The starting design is a 94-residue minibinder that lays its fifth strand along a strand of the SOS-response repressor LexA, with its second helix resting alongside. All structures and binding effects here come from computation, not experiment.

Target: MTISRRLTEKLRTKGWSEGELSRRSGVPQPTINRIMSGESQSPRRPNVEKLAKALTVSPEWLLFGGPLDSNVEPGPAMKGRVPLISWVQAGDWSSQAEVRSHMNPEDWLPCPVSHGPRSYALRVRGESMYNPNGRQSFREGDLIYVDPDRRAINGSLVVVKIDGSQESTFKKLIIEGDERYLKALNPAWPNPIIPMDETVTICGVAIFKGEPL

Starting design: MSAFEKILKFLEEEGIEYEILEEKEKYVDVAIIDGGIVLEFAVEKISDDELTIESYQNGRFRGEALNVSLDDAISFIEFVYDEFLEEIERRRRQ

Folding the sequences together gives this model.
């Protein structure tokens, strides 16, 4: 039995697609497809280890087979792909599981850091967070990866939704004592610091900045 | 062992040759050079438990982990390094 057949069997057992395996393992879907089609007969050890970890099997069993497929406990949170969504979708994304299951994201992008299962990517728009002379800057087209389950703290970069707005927005959270503010990193932005009140919901915390597609 | 020392030890254990471009109390910048391509990691200590790490390849931005744990920083390095190796292999076939 080949690695291709062992992978196929495990995906059927888990009820996962190749895309789901890619999201859980951090191995690019084209790489998984080449292994499953038989085009890649000797996959690289790091990829095999990532696949084995996601599938809760030993790398040795995945590569070579044998009498035991593994009782290996799952490792740390698996890295995978996240959906690239719109700023409109981001406002409801974390709170509505049915919305997530029926959405058609623009793409699925690898997230190279540990993240929660509801994480997503957004394409930065506009210049409110553009500050090339500052420590942190985000230009239009940059990708931000957002985890709704990450606790926001002072200095966190956050996606927020304001009641009545159709779209979420991206700001820096400032906490001083009992007061909270949202800051645009662009010093030339009109009203770059605004108070945060009960009309504002933090949708998630940015955990990774990626290069434009 | 500091977070920086642990990152450098990870590179050594993986057999990855690197050069330190700059090292300060809260910052280290390392380069990995292969096939005429320079892969750079700039690591900043934000707090005792949080790092920011940027990566560049021949000056092109590859990504930035924002206020992450050491384990997440190492995972990001591994991810980018694996893509770097794949690119080197592609160039050798041309």
């Amino acid at each position: 039995m080949t690695i291709s057949r062992r992978l196929t069997e495990k995906l059927r057992t888990k009820g996962w697609s190749e895309g789901e395996l890619s999201r859980r393992s951090g191995v690019p879907q084209p790489t998984i497809n080449r292994i499953m089609s038989g085009e890649s007969q000797s996959p690289r050890r790091p990829n095999v280890e990532k696949l084995a970890k996601a599938l809760t099997v030993s790398p040795e069993w995945l590569l070579f087979g044998g009498p035991l497929d593994s009782n290996v406990e799952p490792g740390p949170a698996m890295k995978g792909r996240v959906p690239l969504i719109s700023w409109v979708q981001a406002g409801d994304w974390s709170s509505q599981a049915e919305v997530r299951s029926h959405m058609n994201p623009e793409d699925w992008l690898p997230c190279p850091v540990s993240h929660g299962p509801r994480s997503y990517a957004l394409r930065v728009r506009g210049e409110s967070m553009y500050n090339p002379n500052g420590r942190q800057s985000f230009r239009e087209g940059d990708l931000i990866y957002v985890d709704p389950d990450r606790r926001a703290i002072n200095g966190s970069l956050v996606v927020v939704k304001i009641d009545g707005s159709q779209e979420s927005t991206f700001k820096k959270l400032i906490i001083e004592g009992d007061e909270r503010y949202l800051k645009a990193l662009n010093p030339a932005w009109p009203n770059p610091i605004i108070p945060m009140d009960e009309t504002v919901t933090i949708c998630g915390v940015a955990i990774f900045k990626g290069e434009p597609l | 062992m500091s977070a920086f020392e642990k990152i450098l030890k990870f590179l050594e254990e993986e057999g990855i040759e690197y050069e330190i471009l700059e090292e300060k109390e809260k910052y280290v910048d390392v380069a990995i050079i292969d096939g005429g391509i320079v892969l750079e990691f700039a690591v900043e200590k934000i707090s005792d438990d949080e790092l920011t790490i940027e990566s560049y390849q021949n000056g092109r931005f590859r990504g930035e982990a924002l206020n992450v744990s050491l384990d997440d920083a190492i995972s990001f390095i591994e991810f980018v390094y694996d893509e770097f190796l794949e690119e080197i292999e592609r160039r050798r076939r041309q």

The binder's Glu64 and Leu66 make backbone hydrogen bonds to LexA's Lys209 and Ile207, respectively. From the helix, Phe76 and Phe79 lean on the target's Pro112, and Ser75 hydrogen-bonds to the target's Lys79. The binder's Glu44 and Arg60 form salt bridges with the target's Arg135 and Glu211. This design is the current lead to begin with, and each variant is built on and compared with the lead of the moment.

Problem: Is the variant with leucine in place of Ala65 a stronger binder?

Solution: No, it is predicted to be far weaker. Ala65, on the pairing strand, only grazes LexA's Val113, Ile207 and Phe208, and with leucine no reliable binding pose emerges. The gap may be too shallow for a larger side chain.

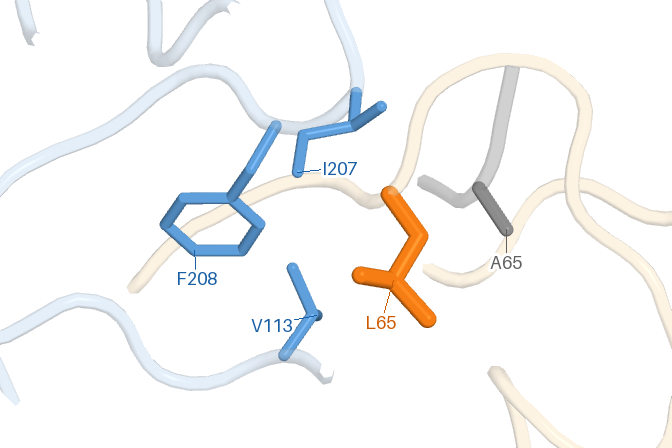
Leucine in place of Ala65 near LexA's Val113, Ile207 and Phe208, with the old side chain gray, the new one orange and target residues blue. Here and below, any dashes link polar atoms that lie close in one sampled model; the text counts only contacts that most of the models share.

Problem: Do asparagine in place of Ala65, isoleucine in place of Phe79 and methionine in place of Glu86 improve binding, or are they a liability?

Solution: Together they are a large predicted liability. No convincing complex forms. Glu86 has no lasting target contact, so crowding at position 65 or losing the ring against LexA's Pro112 seems likelier to matter, but the effects cannot be separated.

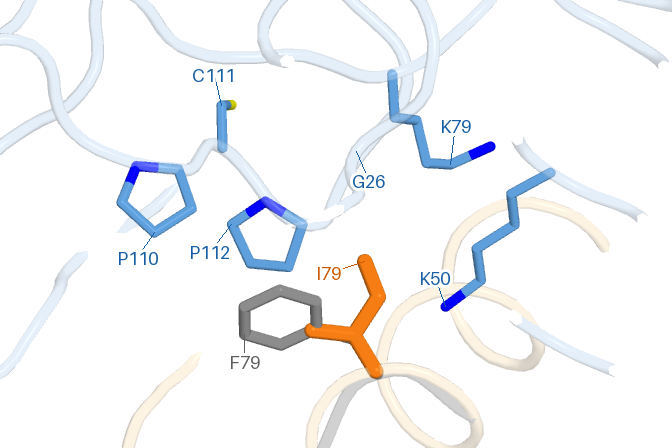
Isoleucine in place of Phe79, overlaid on the earlier pose, with target residues including Lys79, Pro110 and Pro112.

Problem: How is the thermodynamic favourability of binding affected by methionine in place of Gly63?

Solution: It is predicted to fall sharply. Gly63, on the pairing strand, skims LexA's Phe208, Lys209 and Gly210, whereas the variant has no dependable pose. Lacking a side chain may let glycine bring the strands close.

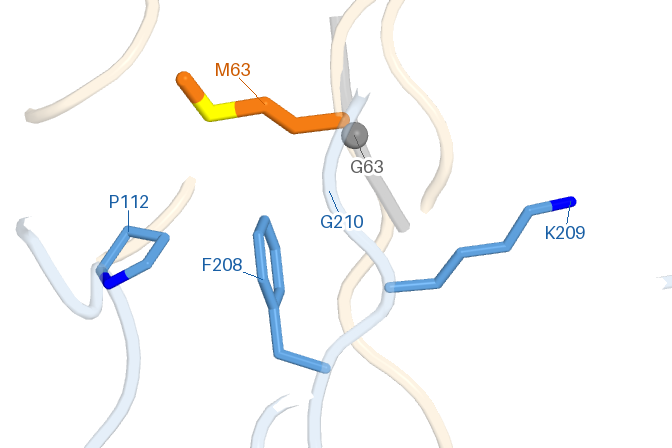
Methionine in place of Gly63, overlaid on the earlier pose, with LexA's Pro112, Phe208, Lys209 and Gly210.

Problem: If tyrosine in place of Phe61, leucine in place of Ala65 and tyrosine in place of Phe76 were the only differences from the current lead, would binding remain the same?

Solution: No, modelled binding would decrease greatly. In the lead, Phe61 lies against LexA's Lys209 and Glu211, and Phe76 against Pro112, Val113 and Phe208. The variant cannot be placed with confidence, but Leu65 does that alone, so little is learned about the tyrosines.

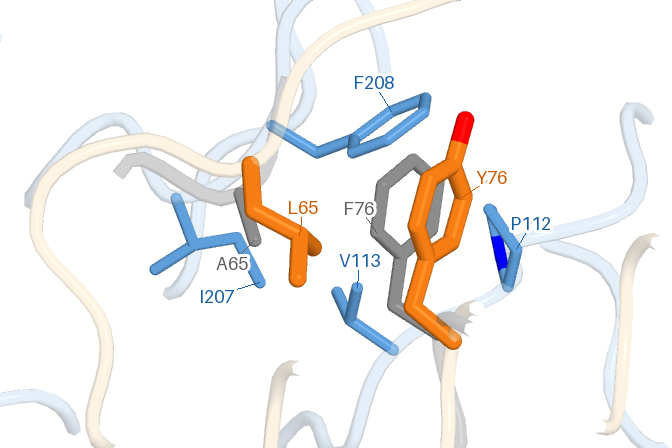
Tyrosine in place of Phe76 and leucine in place of Ala65, with LexA's Pro112, Val113, Ile207 and Phe208.

Problem: Classify the effect of valine in place of Leu66 on binding as increased, decreased or unchanged.

Solution: Greatly decreased, by prediction. Leu66 covers LexA's Ala206 through Lys209, while valine yields no reliable pose. Valine suits strands but is shorter, and probably cannot reach across this largely hydrophobic patch.

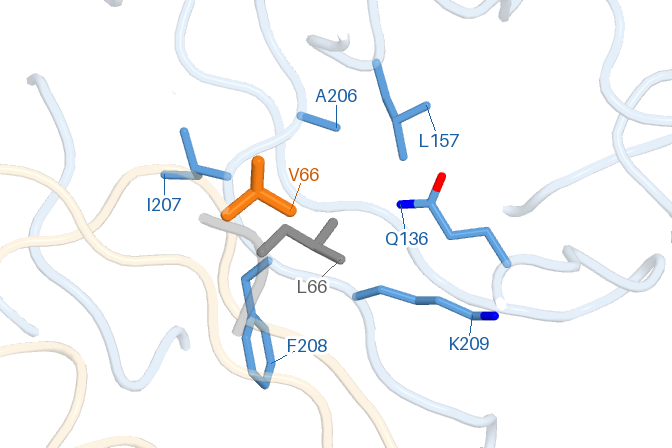
Valine in place of Leu66, with LexA's Gln136, Leu157 and Ala206 through Lys209.

Problem: Should methionine in place of Glu44 be considered a gain-of-binding substitution?

Solution: No, a large loss is predicted. Glu44, on the third strand, pairs with LexA's Arg135. Uncharged methionine cannot form that salt bridge, and the pose becomes uncertain, suggesting that the charge pair anchors the binder.

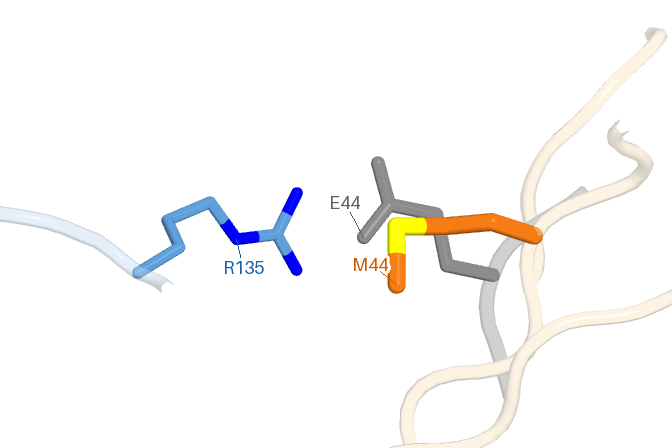
Methionine in place of Glu44, with LexA's Arg135.

Problem: Is the variant with glutamate in place of Gly63 a stronger binder?

Solution: No, it is predicted to be weaker. Glu63 presses on LexA's Gly210, and the binder's Glu54, Arg62 and Val68 gain contacts with Arg135, Glu211 and Val113, respectively. However, Phe61 loses the target's Glu211, Leu66 loses Phe208 and Phe76 loses Pro112. Accommodating a side chain apparently disturbs more useful packing nearby.

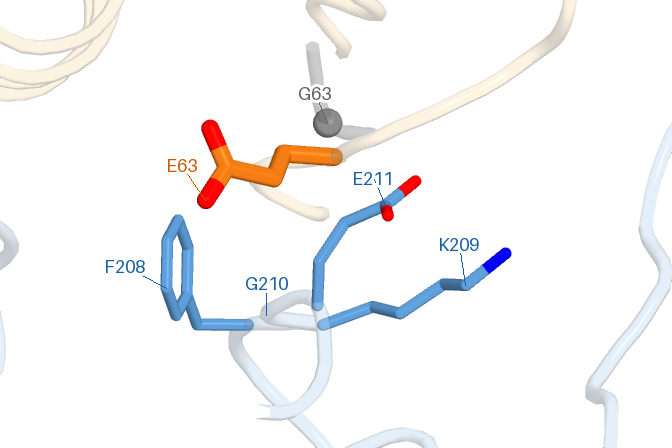
Glutamate in place of Gly63, with LexA's Phe208 through Glu211.

Problem: Does tryptophan in place of Gly63 improve binding, or is it a liability?

Solution: It is a severe liability in the model. Glycine's light contact with the target strand gives way to no credible pose, consistent with there being little room here.

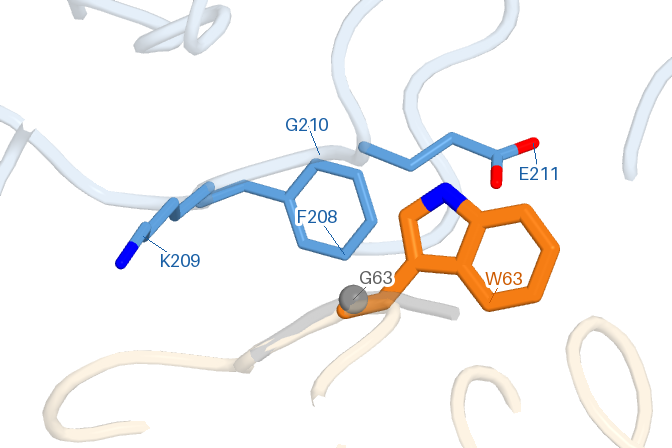
Tryptophan in place of Gly63, with LexA's Phe208 through Glu211.

Problem: How is the thermodynamic favourability of binding affected by histidine in place of Phe61?

Solution: Computed favourability drops steeply. Phe61 rests on LexA's Lys209 and Glu211, and histidine leaves the pose unresolved. Those charged residues also have nonpolar stems, which a smaller, more polar ring may cover poorly.

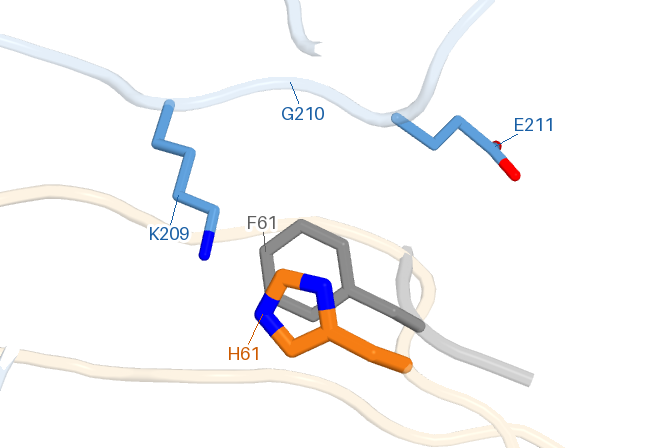
Histidine in place of Phe61, overlaid on the earlier pose, with LexA's Lys209, Gly210 and Glu211.

Problem: If lysine in place of Arg62 were the only difference from the current lead, would binding remain the same?

Solution: No, it is predicted to increase. Arg62, on the pairing strand, only brushes LexA's Glu211, whereas lysine forms a salt bridge with it. The binder's Asp72 also gains contact with the target's Val113 and a hydrogen bond to the Ser114 backbone. The charge is unchanged, so lysine presumably positions it better. This variant becomes the current lead.

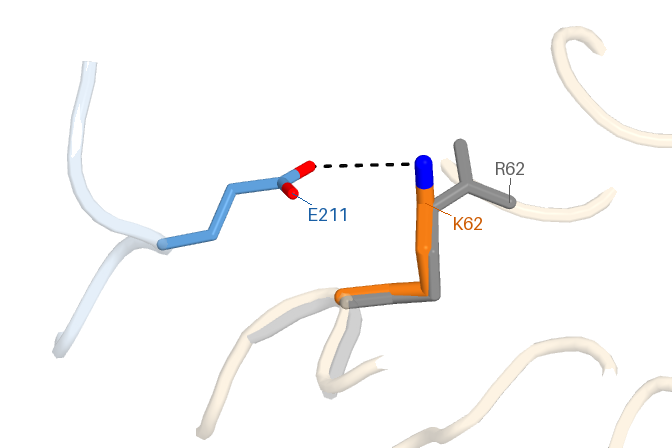
Lysine in place of Arg62, with the old binder overlaid on the new pose beside LexA's Glu211.

Problem: Classify the combined effect of aspartate in place of Glu44, phenylalanine in place of Leu66 and isoleucine in place of Leu70 as increased, decreased or unchanged binding.

Solution: Increased, by prediction. Asp44 preserves the salt bridge to LexA's Arg135. Phe66 keeps the backbone bond and its packing against Ile207 and Phe208, giving up Ala206 but reaching Phe138, Leu157 and Lys209. Position 70 makes no lasting contact either way, and the binder's Lys62 now also packs against Glu211. Broader hydrophobic coverage is a plausible cause, though no substitution is isolated. All three join Lys62 in the current lead.

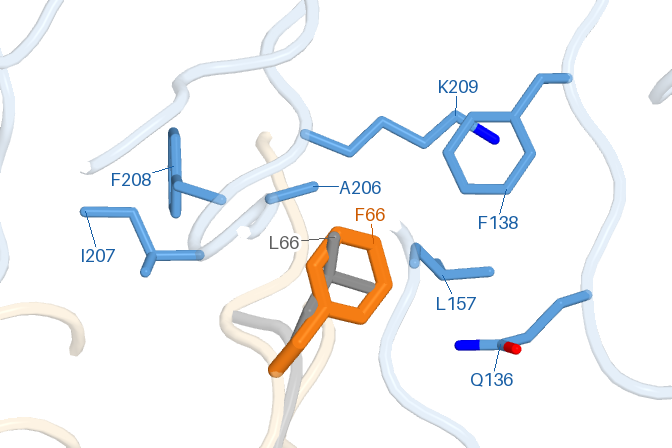
Phenylalanine in place of Leu66, with target residues including Phe138, Leu157, Ile207, Phe208 and Lys209.

Problem: Should the design with leucine in place of Ala3, leucine in place of Val28 and glutamate in place of Asp34 be considered a gain-of-binding variant?

Solution: No, it is predicted to lose heavily. These positions, in the first helix and second strand, have no persistent target contact before or after, so the contacts do not explain the result.

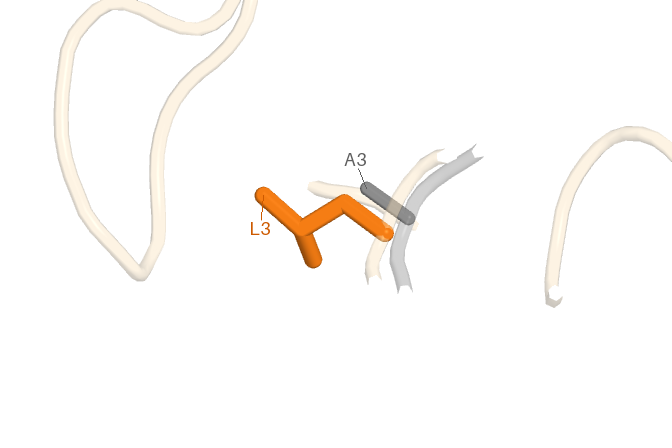
Leucine in place of Ala3, with no target residue close enough to draw.

Problem: Is the variant with alanine in place of Phe79 a stronger binder?

Solution: No, it is expected to be much weaker. Phe79 sits on LexA's Pro110 and Pro112, while alanine only grazes the target's Lys79. The pose shifts, and although the binder's Phe76 gains Val113, Asp72 loses its hold on Val113 and Ser114. Aromatic rings pack well on prolines, and this one probably seats the helix.

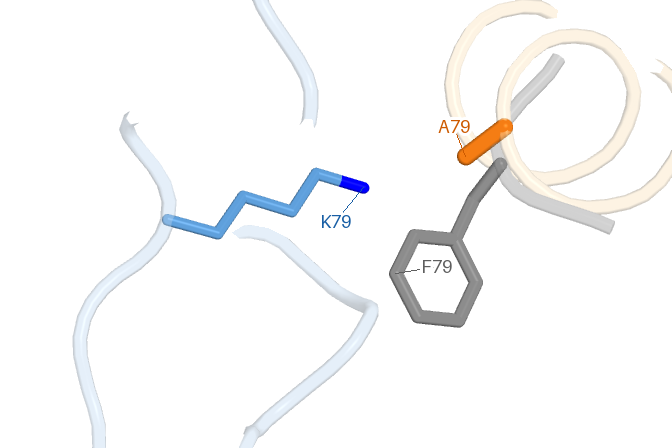
Alanine in place of Phe79, with the old binder overlaid on the new pose beside LexA's Lys79.

Problem: Do glutamate in place of Lys6, lysine in place of Leu8 and asparagine in place of Gly63 improve binding, or are they a liability?

Solution: They are a predicted liability. Positions 6 and 8 stay off the interface. Asn63 hydrogen-bonds to the backbone of LexA's Lys209, and the pose shifts. The binder's Lys62, Val68 and Phe79 gain contacts, but Ala65 leaves the target's Phe208 and Phe76 leaves Pro112. Lost packing may outweigh the gains, though the distant substitutions could contribute.

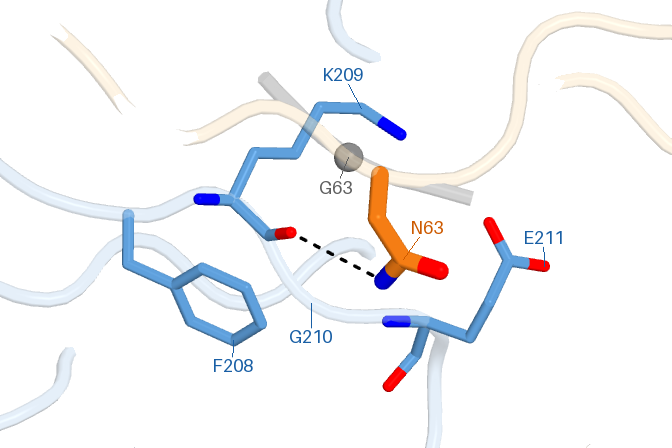
Asparagine in place of Gly63, with the old binder overlaid on the new pose beside LexA's Phe208 through Glu211.

Problem: How is the thermodynamic favourability of binding affected by glutamine in place of Arg60?

Solution: It goes far down in the prediction. Arg60 forms a salt bridge with LexA's Glu211, while neutral glutamine keeps no lasting contact. Lys62 alone apparently cannot compensate.

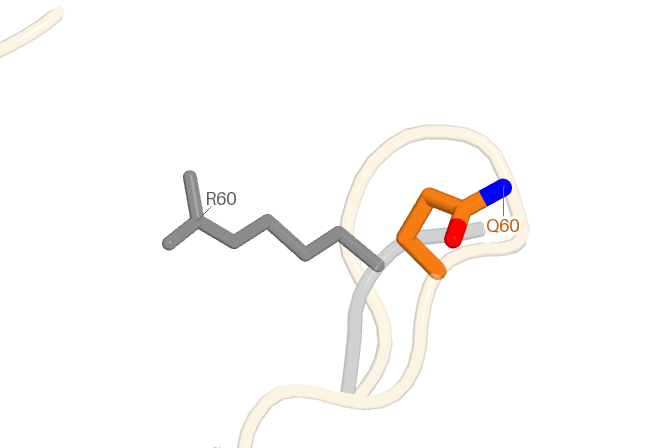
Glutamine in place of Arg60, with the old binder overlaid on the new pose and no target residue close enough to draw.

Problem: If leucine in place of Val28, asparagine in place of Gly63 and leucine in place of Phe84 were the only differences from the current lead, would binding remain the same?

Solution: No, it is expected to decrease. Positions 28 and 84 remain off the interface. Asn63 meets LexA's Phe208 and bonds to the Lys209 backbone, and the binder's Asn67, Val68 and Phe79 gain contacts. Again Ala65 loses Phe208 and Phe76 loses Pro112, which points toward the shared asparagine without isolating it.

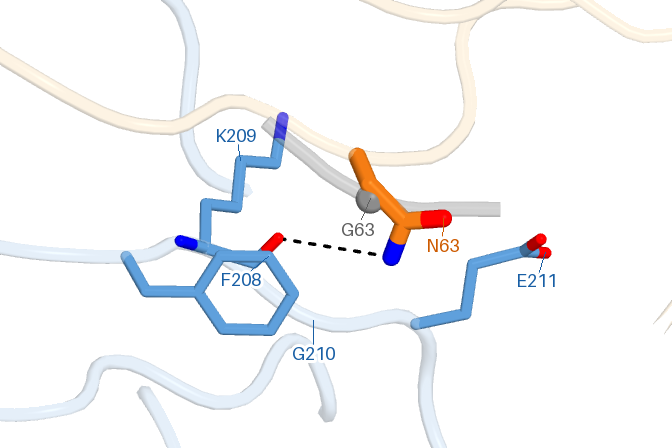
Asparagine in place of Gly63, with LexA's Phe208 through Glu211.

Problem: Classify the combined effect of glutamate in place of Lys6, lysine in place of Ala42 and leucine in place of Phe84 as increased, decreased or unchanged binding.

Solution: Decreased, in the model. None of these positions holds a target contact before or after, yet the pose shifts and the binder's Asp72 loses LexA's Val113 and Ser114. An indirect effect through the binder's fold is possible, but its source is unclear.

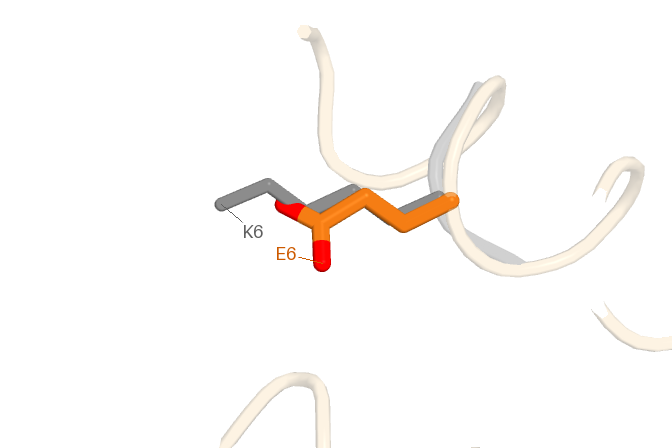
Glutamate in place of Lys6, with the old binder overlaid on the new pose and no target residue close enough to draw.

The best design overall carries Asp44, Lys62, Phe66 and Ile70. It has a confidently modelled interface and is predicted to bind far better than the start.

Final design: MSAFEKILKFLEEEGIEYEILEEKEKYVDVAIIDGGIVLEFAVDKISDDELTIESYQNGRFKGEAFNVSIDDAISFIEFVYDEFLEEIERRRRQ

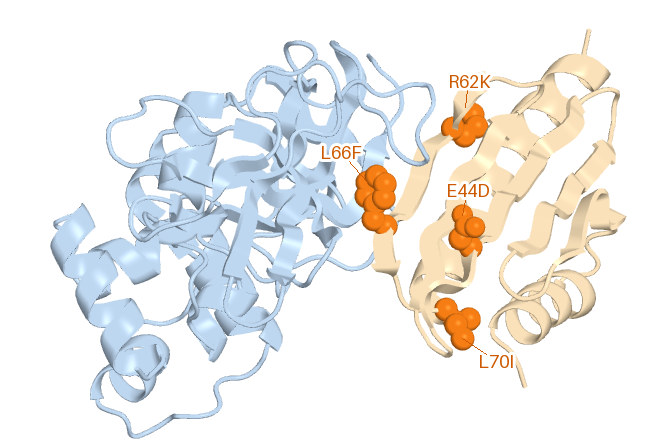
The final complex, with LexA pale blue, the binder pale orange and side chains that differ from the start as orange spheres.

Against LexA, the predictions favor a binder strand paired through positions 64 and 66 with the target's Lys209 and Ile207. Along that strand they favor glycine at 63, alanine at 65, phenylalanine at 61 and a large hydrophobe at 66, with phenylalanine there in the best design. They also favor an acid at 44 for the target's Arg135, and arginine at 60 with lysine at 62 for its Glu211. On the helix, Phe76 and Phe79 cover the surface around the target's Pro112, while Asp72 holds Ser114. The predictions disfavor enlarging 63 or 65, shrinking 61, 66 or 79, and neutralizing 44 or 60. Even substitutions away from the interface can lower predicted binding.